# Mutating a minibinder against a bacterial four helix bundle protein

The target is a four helix bundle protein from bacteria.

Target sequence: MHQNLHAWQLSMDLAVEIYRLTERFPSGELYGLKAQMRRAAVSVPSNIAEGAGRASKAEFKRFIAIACGSLSELETQLLLSQRLNFLRDIDEPLKTIRSIFNLLSGLRNSLN

Starting binder sequence: DDDDDDDDDDDEEWERNRILFKIGVKLLMIILKLYVKKEDGNMTPAEEVIYKKAKKLYEAVKKML

Backbone model:
Amino acid sequence: MHQNLHAWQLSMDLAVEIYRLTERFPSGELYGLKAQMRRAAVSVPSNIAEGAGRASKAEFKRFIAIACGSLSELETQLLLSQRLNFLRDIDEPLKTIRSIFNLLSGLRNSLN
Amino acid sequence: DDDDDDDDDDDEEWERNRILFKIGVKLLMIILKLYVKKEDGNMTPAEEVIYKKAKKLYEAVKKML
Repeated sequence: MHQNLHAWQLSMDLAVEIYRLTERFPSGELYGLKAQMRRAAVSVPSNIAEGAGRASKAEFKRFIAIACGSLSELETQLLLSQRLNFLRDIDEPLKTIRSIFNLLSGLRNSLN
Repeated sequence: DDDDDDDDDDDEEWERNRILFKIGVKLLMIILKLYVKKEDGNMTPAEEVIYKKAKKLYEAVKKML
């Protein structure tokens, strides 16, 4: 339960931070990178919430896997944004992503 | 095992937390939708009030968890 809560809280904070970080992305950037990053960021807490409270461990693990996939997508998009010079300092959101990965991995392992 | 009876409190706590997580996500979506309006310069005074209230409720949901 506490790991669910921490993962959810961090993922909610991450989503807010992603919206802030992408605020000034060029309007002529690749169609959807800003929108894709924001969607991926919101998907993490959404899937944690959907999985939480499920009676089935298999269903809970499925939603955790979806959340991890969204985190991987977001991590790649942050790195790409840095390479495109849309963002300069991405250390904090990457640390947050790693923390959420660790919490979700621990949760998934406890469900085996 | 005592899944149904002994875990009733745990199940109700999990279900309550699931509801609170979903409310938190709904509040976050409202906050983020209005944040987009703020960054575009399109936020009305009424929407500013909603934005502030949603942020307060969001923080309250986080503390209830």

All structures and changes in binding described here are computed predictions, and none has been measured.

## Along the binder's two helices

Design 1 mutates W to E at position 14, K to R at 22 and L to T at 28, all in the binder's first helix, and is predicted to weaken binding. Neither it nor the starting binder has a reliable placement on the target, so no contacts explain the difference. The start remains the reference, the best design so far and the one that receives the next mutations.

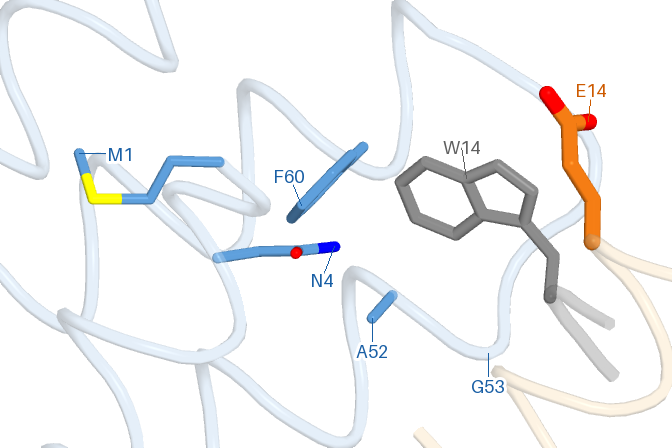
W to E at binder position 14 with target M1, N4, A52, G53 and F60, showing the old side chain in gray, the new one in orange and target residues in blue. The close-ups each come from a single predicted structure, whose polar contacts are dashed; the discussion ignores those that don't recur across predictions.

Design 2 combines W to N at position 14, K to R at 22 and V to Y at 36, and is predicted to leave binding about the same. The first helix trades an aromatic ring at 14 for one at 36, but the binder still has no well-defined site. The reference stays.

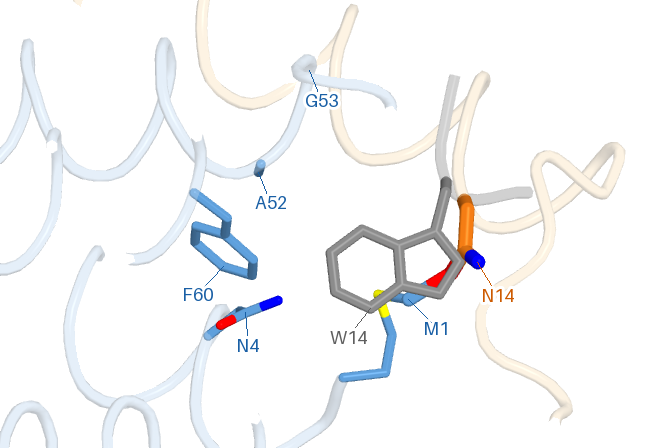
W to N at binder position 14, with target M1, N4, A52, G53 and F60.

With K to R at position 22, L to F at 28 and V to L at 36, design 3 is predicted to weaken binding. These first-helix mutations keep the charge and add hydrophobic bulk. The placement remains uncertain, so none can be singled out.

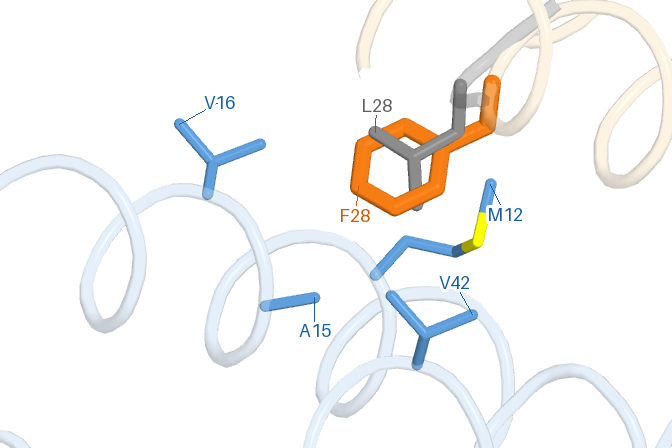
L to F at binder position 28, with target M12, A15, V16 and V42.

R to Y at position 18 and K to Y at 22, in design 4, are predicted to weaken binding. Two positive side chains a helical turn apart become aromatic rings, with no dependable contacts to show why this fares worse.

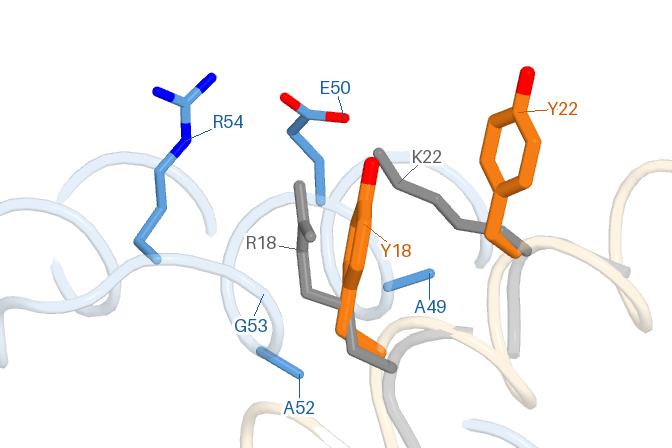
R to Y at binder position 18 and K to Y at 22, with target A49, E50, A52, G53 and R54.

Design 5 takes E to W at position 39 in the first helix and K to M at 62 in the second, and weaker binding is predicted. Both mutations replace a charge with a hydrophobic group. Again the model cannot place the binder with any certainty.

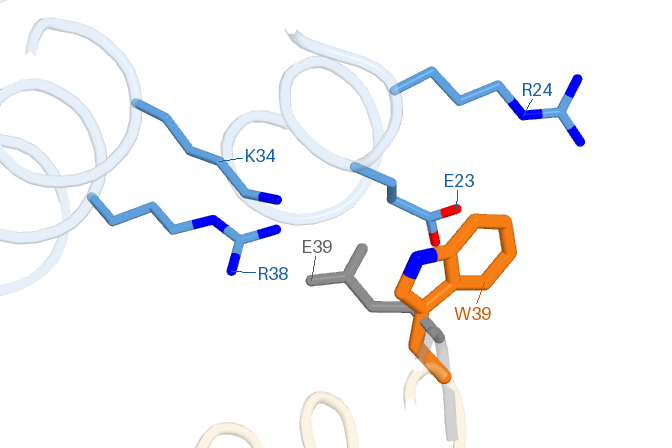
E to W at binder position 39, with target E23, R24, K34 and R38.

Pairing R to Y at position 18 with L to R at 28 in design 6 is predicted to weaken binding. In effect, a positive charge moves along the first helix to a formerly hydrophobic position. Both designs with Y18 fare worse, but each has another mutation and an unresolved interface, so the tyrosine's role is unclear.

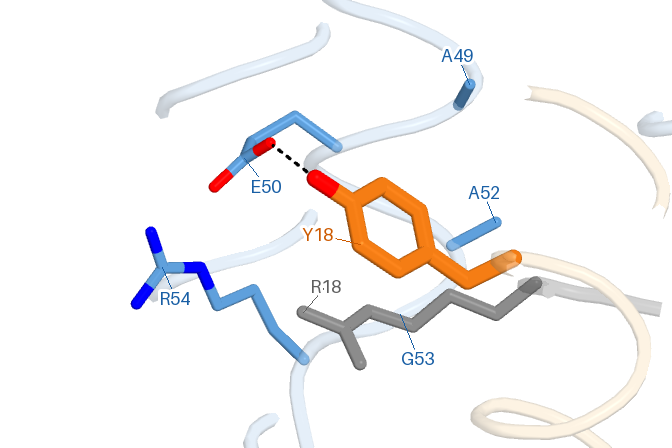
R to Y at binder position 18, with target A49, E50, A52, G53 and R54.

## Around binder positions 32 to 36

In design 7, L to R at position 32 and Y to L at 35 are predicted to weaken binding. The later part of the first helix gains a charge and loses a ring, but there is no trustworthy complex in which to judge either change.

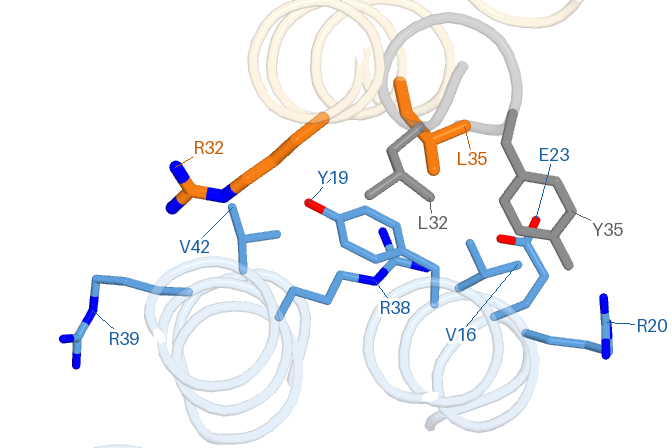
L to R at binder position 32 and Y to L at 35, with target V16, Y19, R20, E23, R38, R39 and V42.

Design 8 carries L to Y at position 32, Y to F at 58 and L to I at 65, and is also predicted to weaken binding. The mutations to the second helix and the binder's final residue are conservative, while the one at 32 adds a bulky ring. With the binding site undefined, the cause stays open.

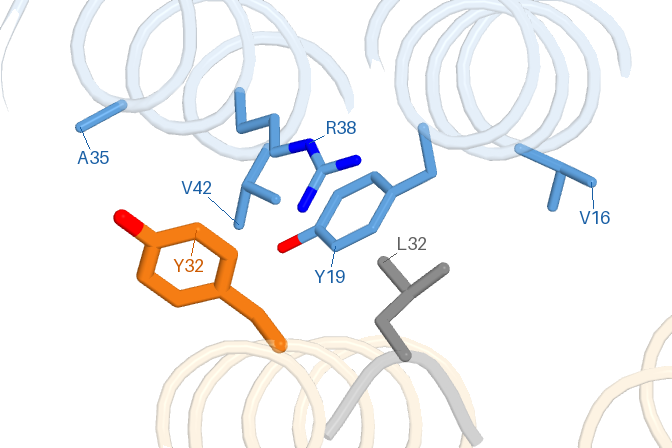
L to Y at binder position 32, with target V16, Y19, A35, R38 and V42.

For design 9, with L to Q at position 32 and V to M at 36, the prediction is weaker binding. One first-helix position becomes polar and the other gains a longer hydrophobic side chain. No reliable contacts emerge, and the starting binder is still the reference.

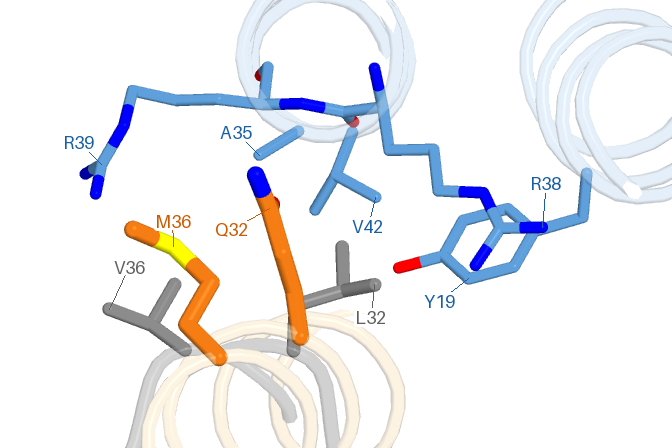
L to Q at binder position 32 and V to M at 36, with the old binder overlaid on the new pose and target Y19, A35, R38, R39 and V42 drawn.

Design 10 mutates W to E at position 14 and V to E at 36, and is predicted to strengthen binding greatly. The binder now settles into a defined position. Its E36 lies against target Y19, hydrogen bonds to it and forms a salt bridge with target R38, whereas its E14 only grazes target M1.

Glutamate plausibly suits position 36 because its carbon stem can rest on the tyrosine ring while its carboxylate reaches polar partners, which valine cannot do. The contacts point to E36, though it is not tested alone. Both mutations are carried forward in the new reference.

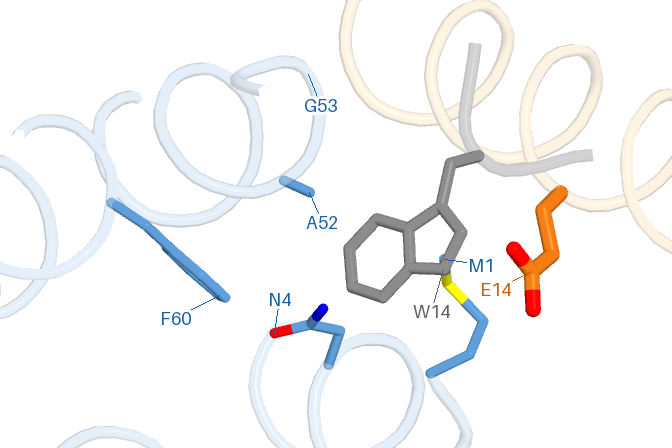
W to E at binder position 14, with target M1, N4, A52, G53 and F60.

Y to V at position 35 and E to P at 36, in design 11, are predicted to weaken binding. In the reference, binder Y35 rests on target Y19 and hydrogen bonds to target E23, but V35 only brushes target V16 and R20. Binder P36 touches E23 and gives up the links to Y19 and R38.

Further along the helix, binder K22 leaves target A49 and binder V25 leaves target M12. Binder E39 moves away from E23 and gains a salt bridge with target R20, but binder D40 now brings its negative charge near E23. Losing the hold on Y19 probably contributes, and proline may also distort the helix.

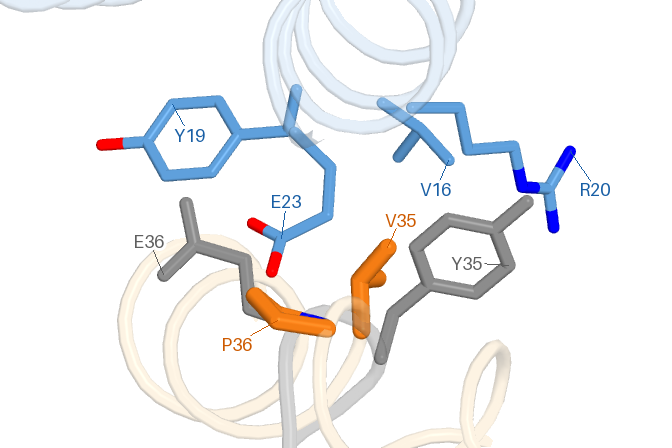
Y to V at binder position 35 and E to P at 36, with the old binder overlaid on the new pose and target V16, Y19, R20 and E23 drawn.

## The patches around target W8 and Y19

Design 12 brings D to N at position 2 and F to M at 21, and much stronger binding is predicted. Position 2, in the binder's acidic tail, has no lasting contact with the target before or after. In the first helix, F21 lies against target N4, L5, W8, A49 and A52, and M21 keeps all of these except N4.

Flexible methionine may fit this largely hydrophobic patch more comfortably than a rigid ring does. That is an inference, since the contacts change little and the tail loses a charge at the same time. This design becomes the reference, with both mutations.

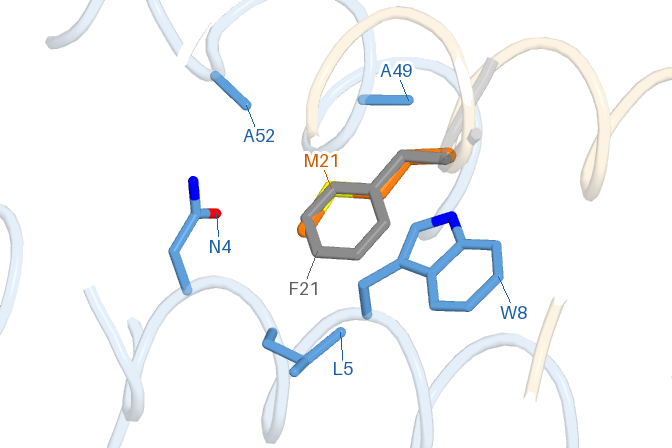
F to M at binder position 21, with target N4, L5, W8, A49 and A52.

Design 13, with Y to L at position 35, Y to Q at 51 and K to E at 52, is predicted to leave binding essentially unchanged. Binder L35 still leans on target Y19 but cannot make the tyrosine's hydrogen bond to target E23. The two second-helix positions stay clear of the target. Covering Y19 may therefore matter more than the hydrogen bond, which would fit the poorer showing of the design with the shorter V35. The reference is kept.

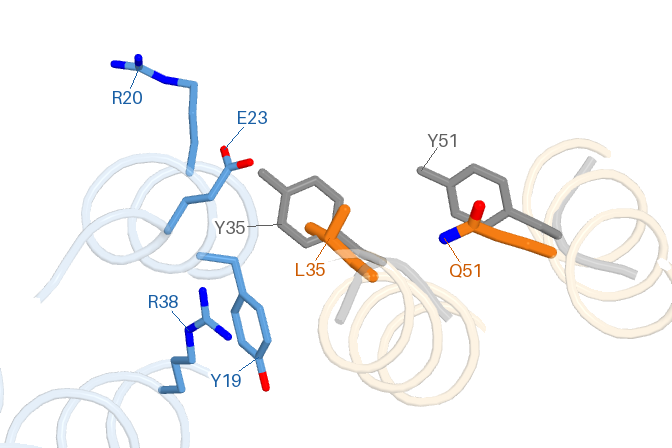
Y to L at binder position 35 and Y to Q at 51, with target Y19, R20, E23 and R38.

Mutating L to F at position 32 and E to D at 39, as in design 14, is predicted to weaken binding. Where binder L32 touches target Y19, F32 also reaches A15, V16 and V42, yet binder Y35 and E36 no longer lie against Y19. The shorter D39 loses the salt bridge with target R38 while staying close to the negative target E23.

Elsewhere, binder R18 comes away from target G53. New contacts join binder M21 to target W8 through a backbone hydrogen bond, binder L28 to target V16 and binder Y35 to E23. The larger ring may crowd its neighbours off Y19, though the lost salt bridge could matter as much.

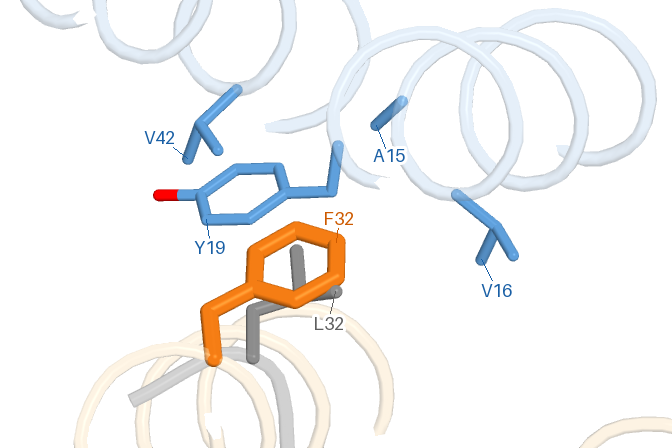
L to F at binder position 32, with target A15, V16, Y19 and V42.

Design 15 has E to N at position 14 and E to S at 36, and is predicted to weaken binding. Either residue at 14 only skims target G53. Binder S36 hydrogen bonds to target R38, but has neither the glutamate's salt bridge nor its contact with target Y19. Serine appears too short to serve both partners.

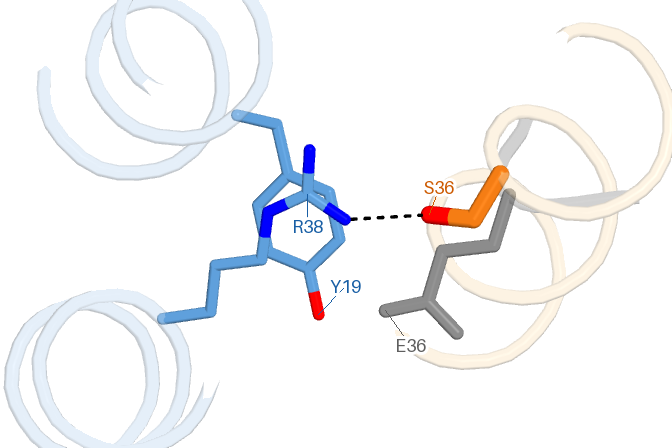
E to S at binder position 36, with target Y19 and R38.

With M to F at position 21 and E to L at 36, design 16 is predicted to weaken binding sharply. The reference holds the patch around target W8 with M21, and target Y19 and R38 with E36, but this binder can no longer be placed reliably. Since F21 allows a defined complex in design 10, suspicion falls on leucine, which has no polar tip for Y19 or R38. Both mutations may contribute, and neither is kept.

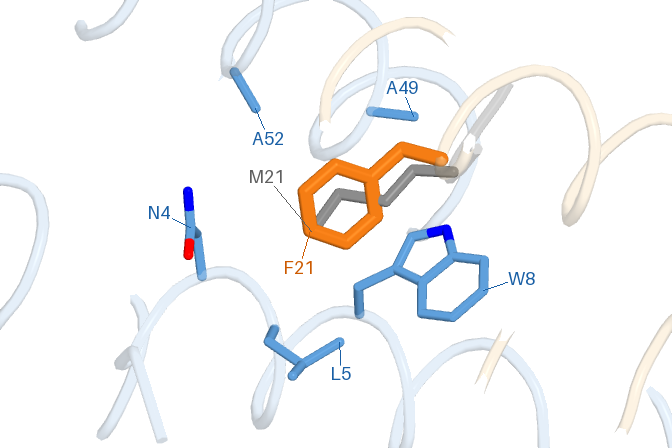
M to F at binder position 21, with target N4, L5, W8, A49 and A52.

## The middle of the first helix and its flanks

Design 17 mutates V to T at position 25, M to I at 29 and K to E at 52, and is predicted to strengthen binding. Binder V25 sits among target W8, M12, P45 and S46, while the similarly sized T25 stays against S46 and hydrogen bonds to W8. Binder I29 touches target V42 just as methionine does, and position 52 remains away from the target.

The threonine hydroxyl is a plausible source of the gain, though it is not isolated. Binder E36 loses its salt bridge with target R38, so that particular pairing seems dispensable here. All three mutations pass into the new reference.

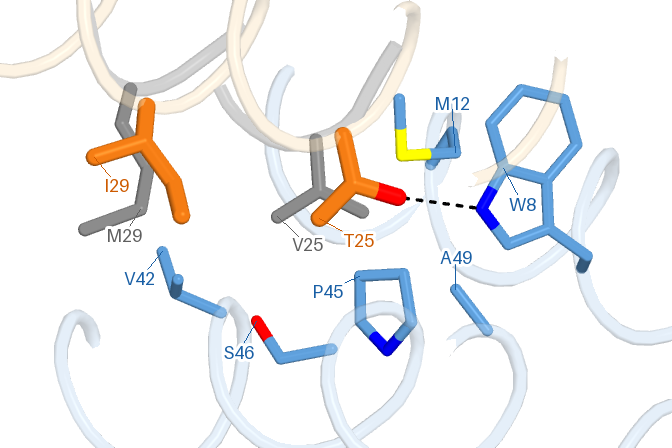
V to T at binder position 25 and M to I at 29, with target W8, M12, V42, P45, S46 and A49.

G to P at position 24, L to N at 32 and L to M at 65, in design 18, are predicted to weaken binding greatly. In the reference, binder G24 lightly touches target W8 and M12, L32 rests on Y19, and the terminal L65 covers L5 and W8. The mutant has no dependable placement. A mid-helix proline could bend the binding surface and asparagine offers Y19 less hydrophobic cover, but these effects cannot be separated.

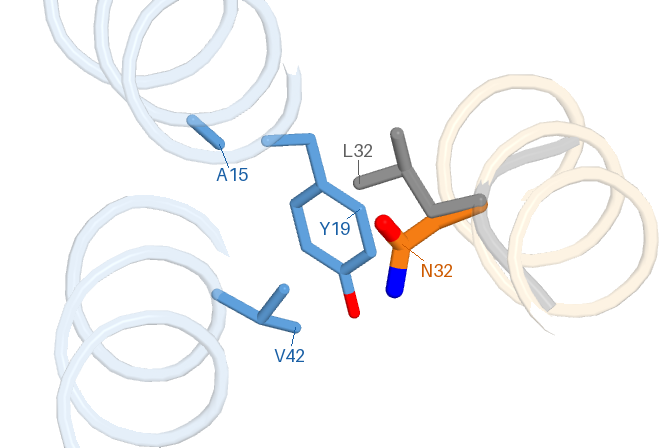
L to N at binder position 32, with the variant overlaid on the earlier design's pose and target A15, Y19 and V42 drawn.

Design 19 combines N to G at position 17 with E to W at 36, and far weaker binding is predicted. Binder G17 loses the asparagine's faint contact with target H2 and L5. Binder W36 lies against target E23, giving up the glutamate's contact and hydrogen bond with target Y19. Binder Y35 also loses Y19 and its hydrogen bond to E23, and binder E39 no longer rests on E23.

A backbone hydrogen bond between binder M21 and target W8 and a contact between binder T25 and target P45 appear, apparently without making up the loss. The bulky tryptophan probably upsets the cluster around Y19, and glycine may loosen the helix.

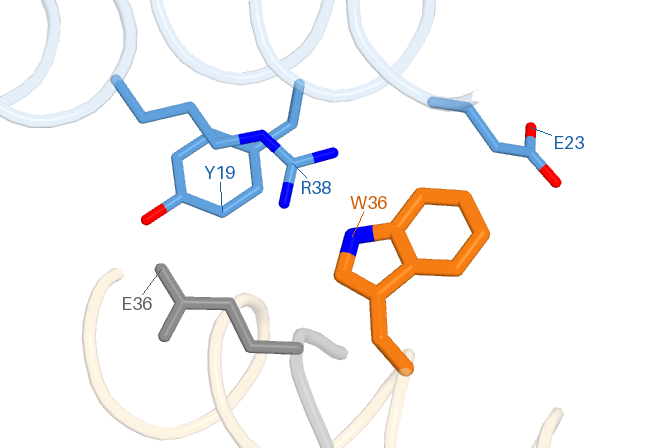
E to W at binder position 36, with target Y19, E23 and R38.

## What this target wants from a binder

Design 17 is the best overall, with a confidently modelled interface and much stronger predicted binding than the start. It carries N2, E14, M21, T25, I29, E36 and E52.

Final binder sequence: DNDDDDDDDDDEEEERNRILMKIGTKLLIIILKLYEKKEDGNMTPAEEVIYEKAKKLYEAVKKML

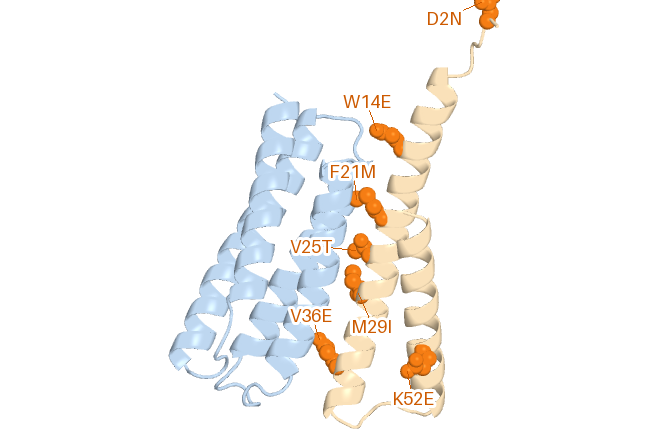
The whole final complex, with the target in pale blue, the binder in pale orange and side chains that differ from the start as orange spheres.

The predictions favor a long helix spanning the target's W8 and Y19 patches. At the W8 end, they favor flexible methionine at binder position 21, against target L5, W8 and A49, and a small hydrogen-bonding threonine at 25, against W8 and S46. Binder R18 hydrogen bonds to the backbone of target A52, and binder L65 adds cover over L5 and W8. In the middle, hydrophobic side chains meet: binder L28 with target M12 and V16, binder I29 with target V42, and binder Y58 with target M12.

Around target Y19, the predictions favor leucine at binder position 32, tyrosine or leucine at 35, and glutamate at 36, which both rests on the ring and hydrogen bonds to it. Glutamate at 39 reaches target K34 and R38, despite the like charge of nearby E23. Binder positions 2, 14 and 52 contribute little or no direct contact.

The predictions argue against proline within the binding helix, large rings that disturb the Y19 cluster, a shortened side chain at 39, and short or purely hydrophobic replacements for E36. Every design combines mutations, so these preferences are inferred from contacts and outcomes together.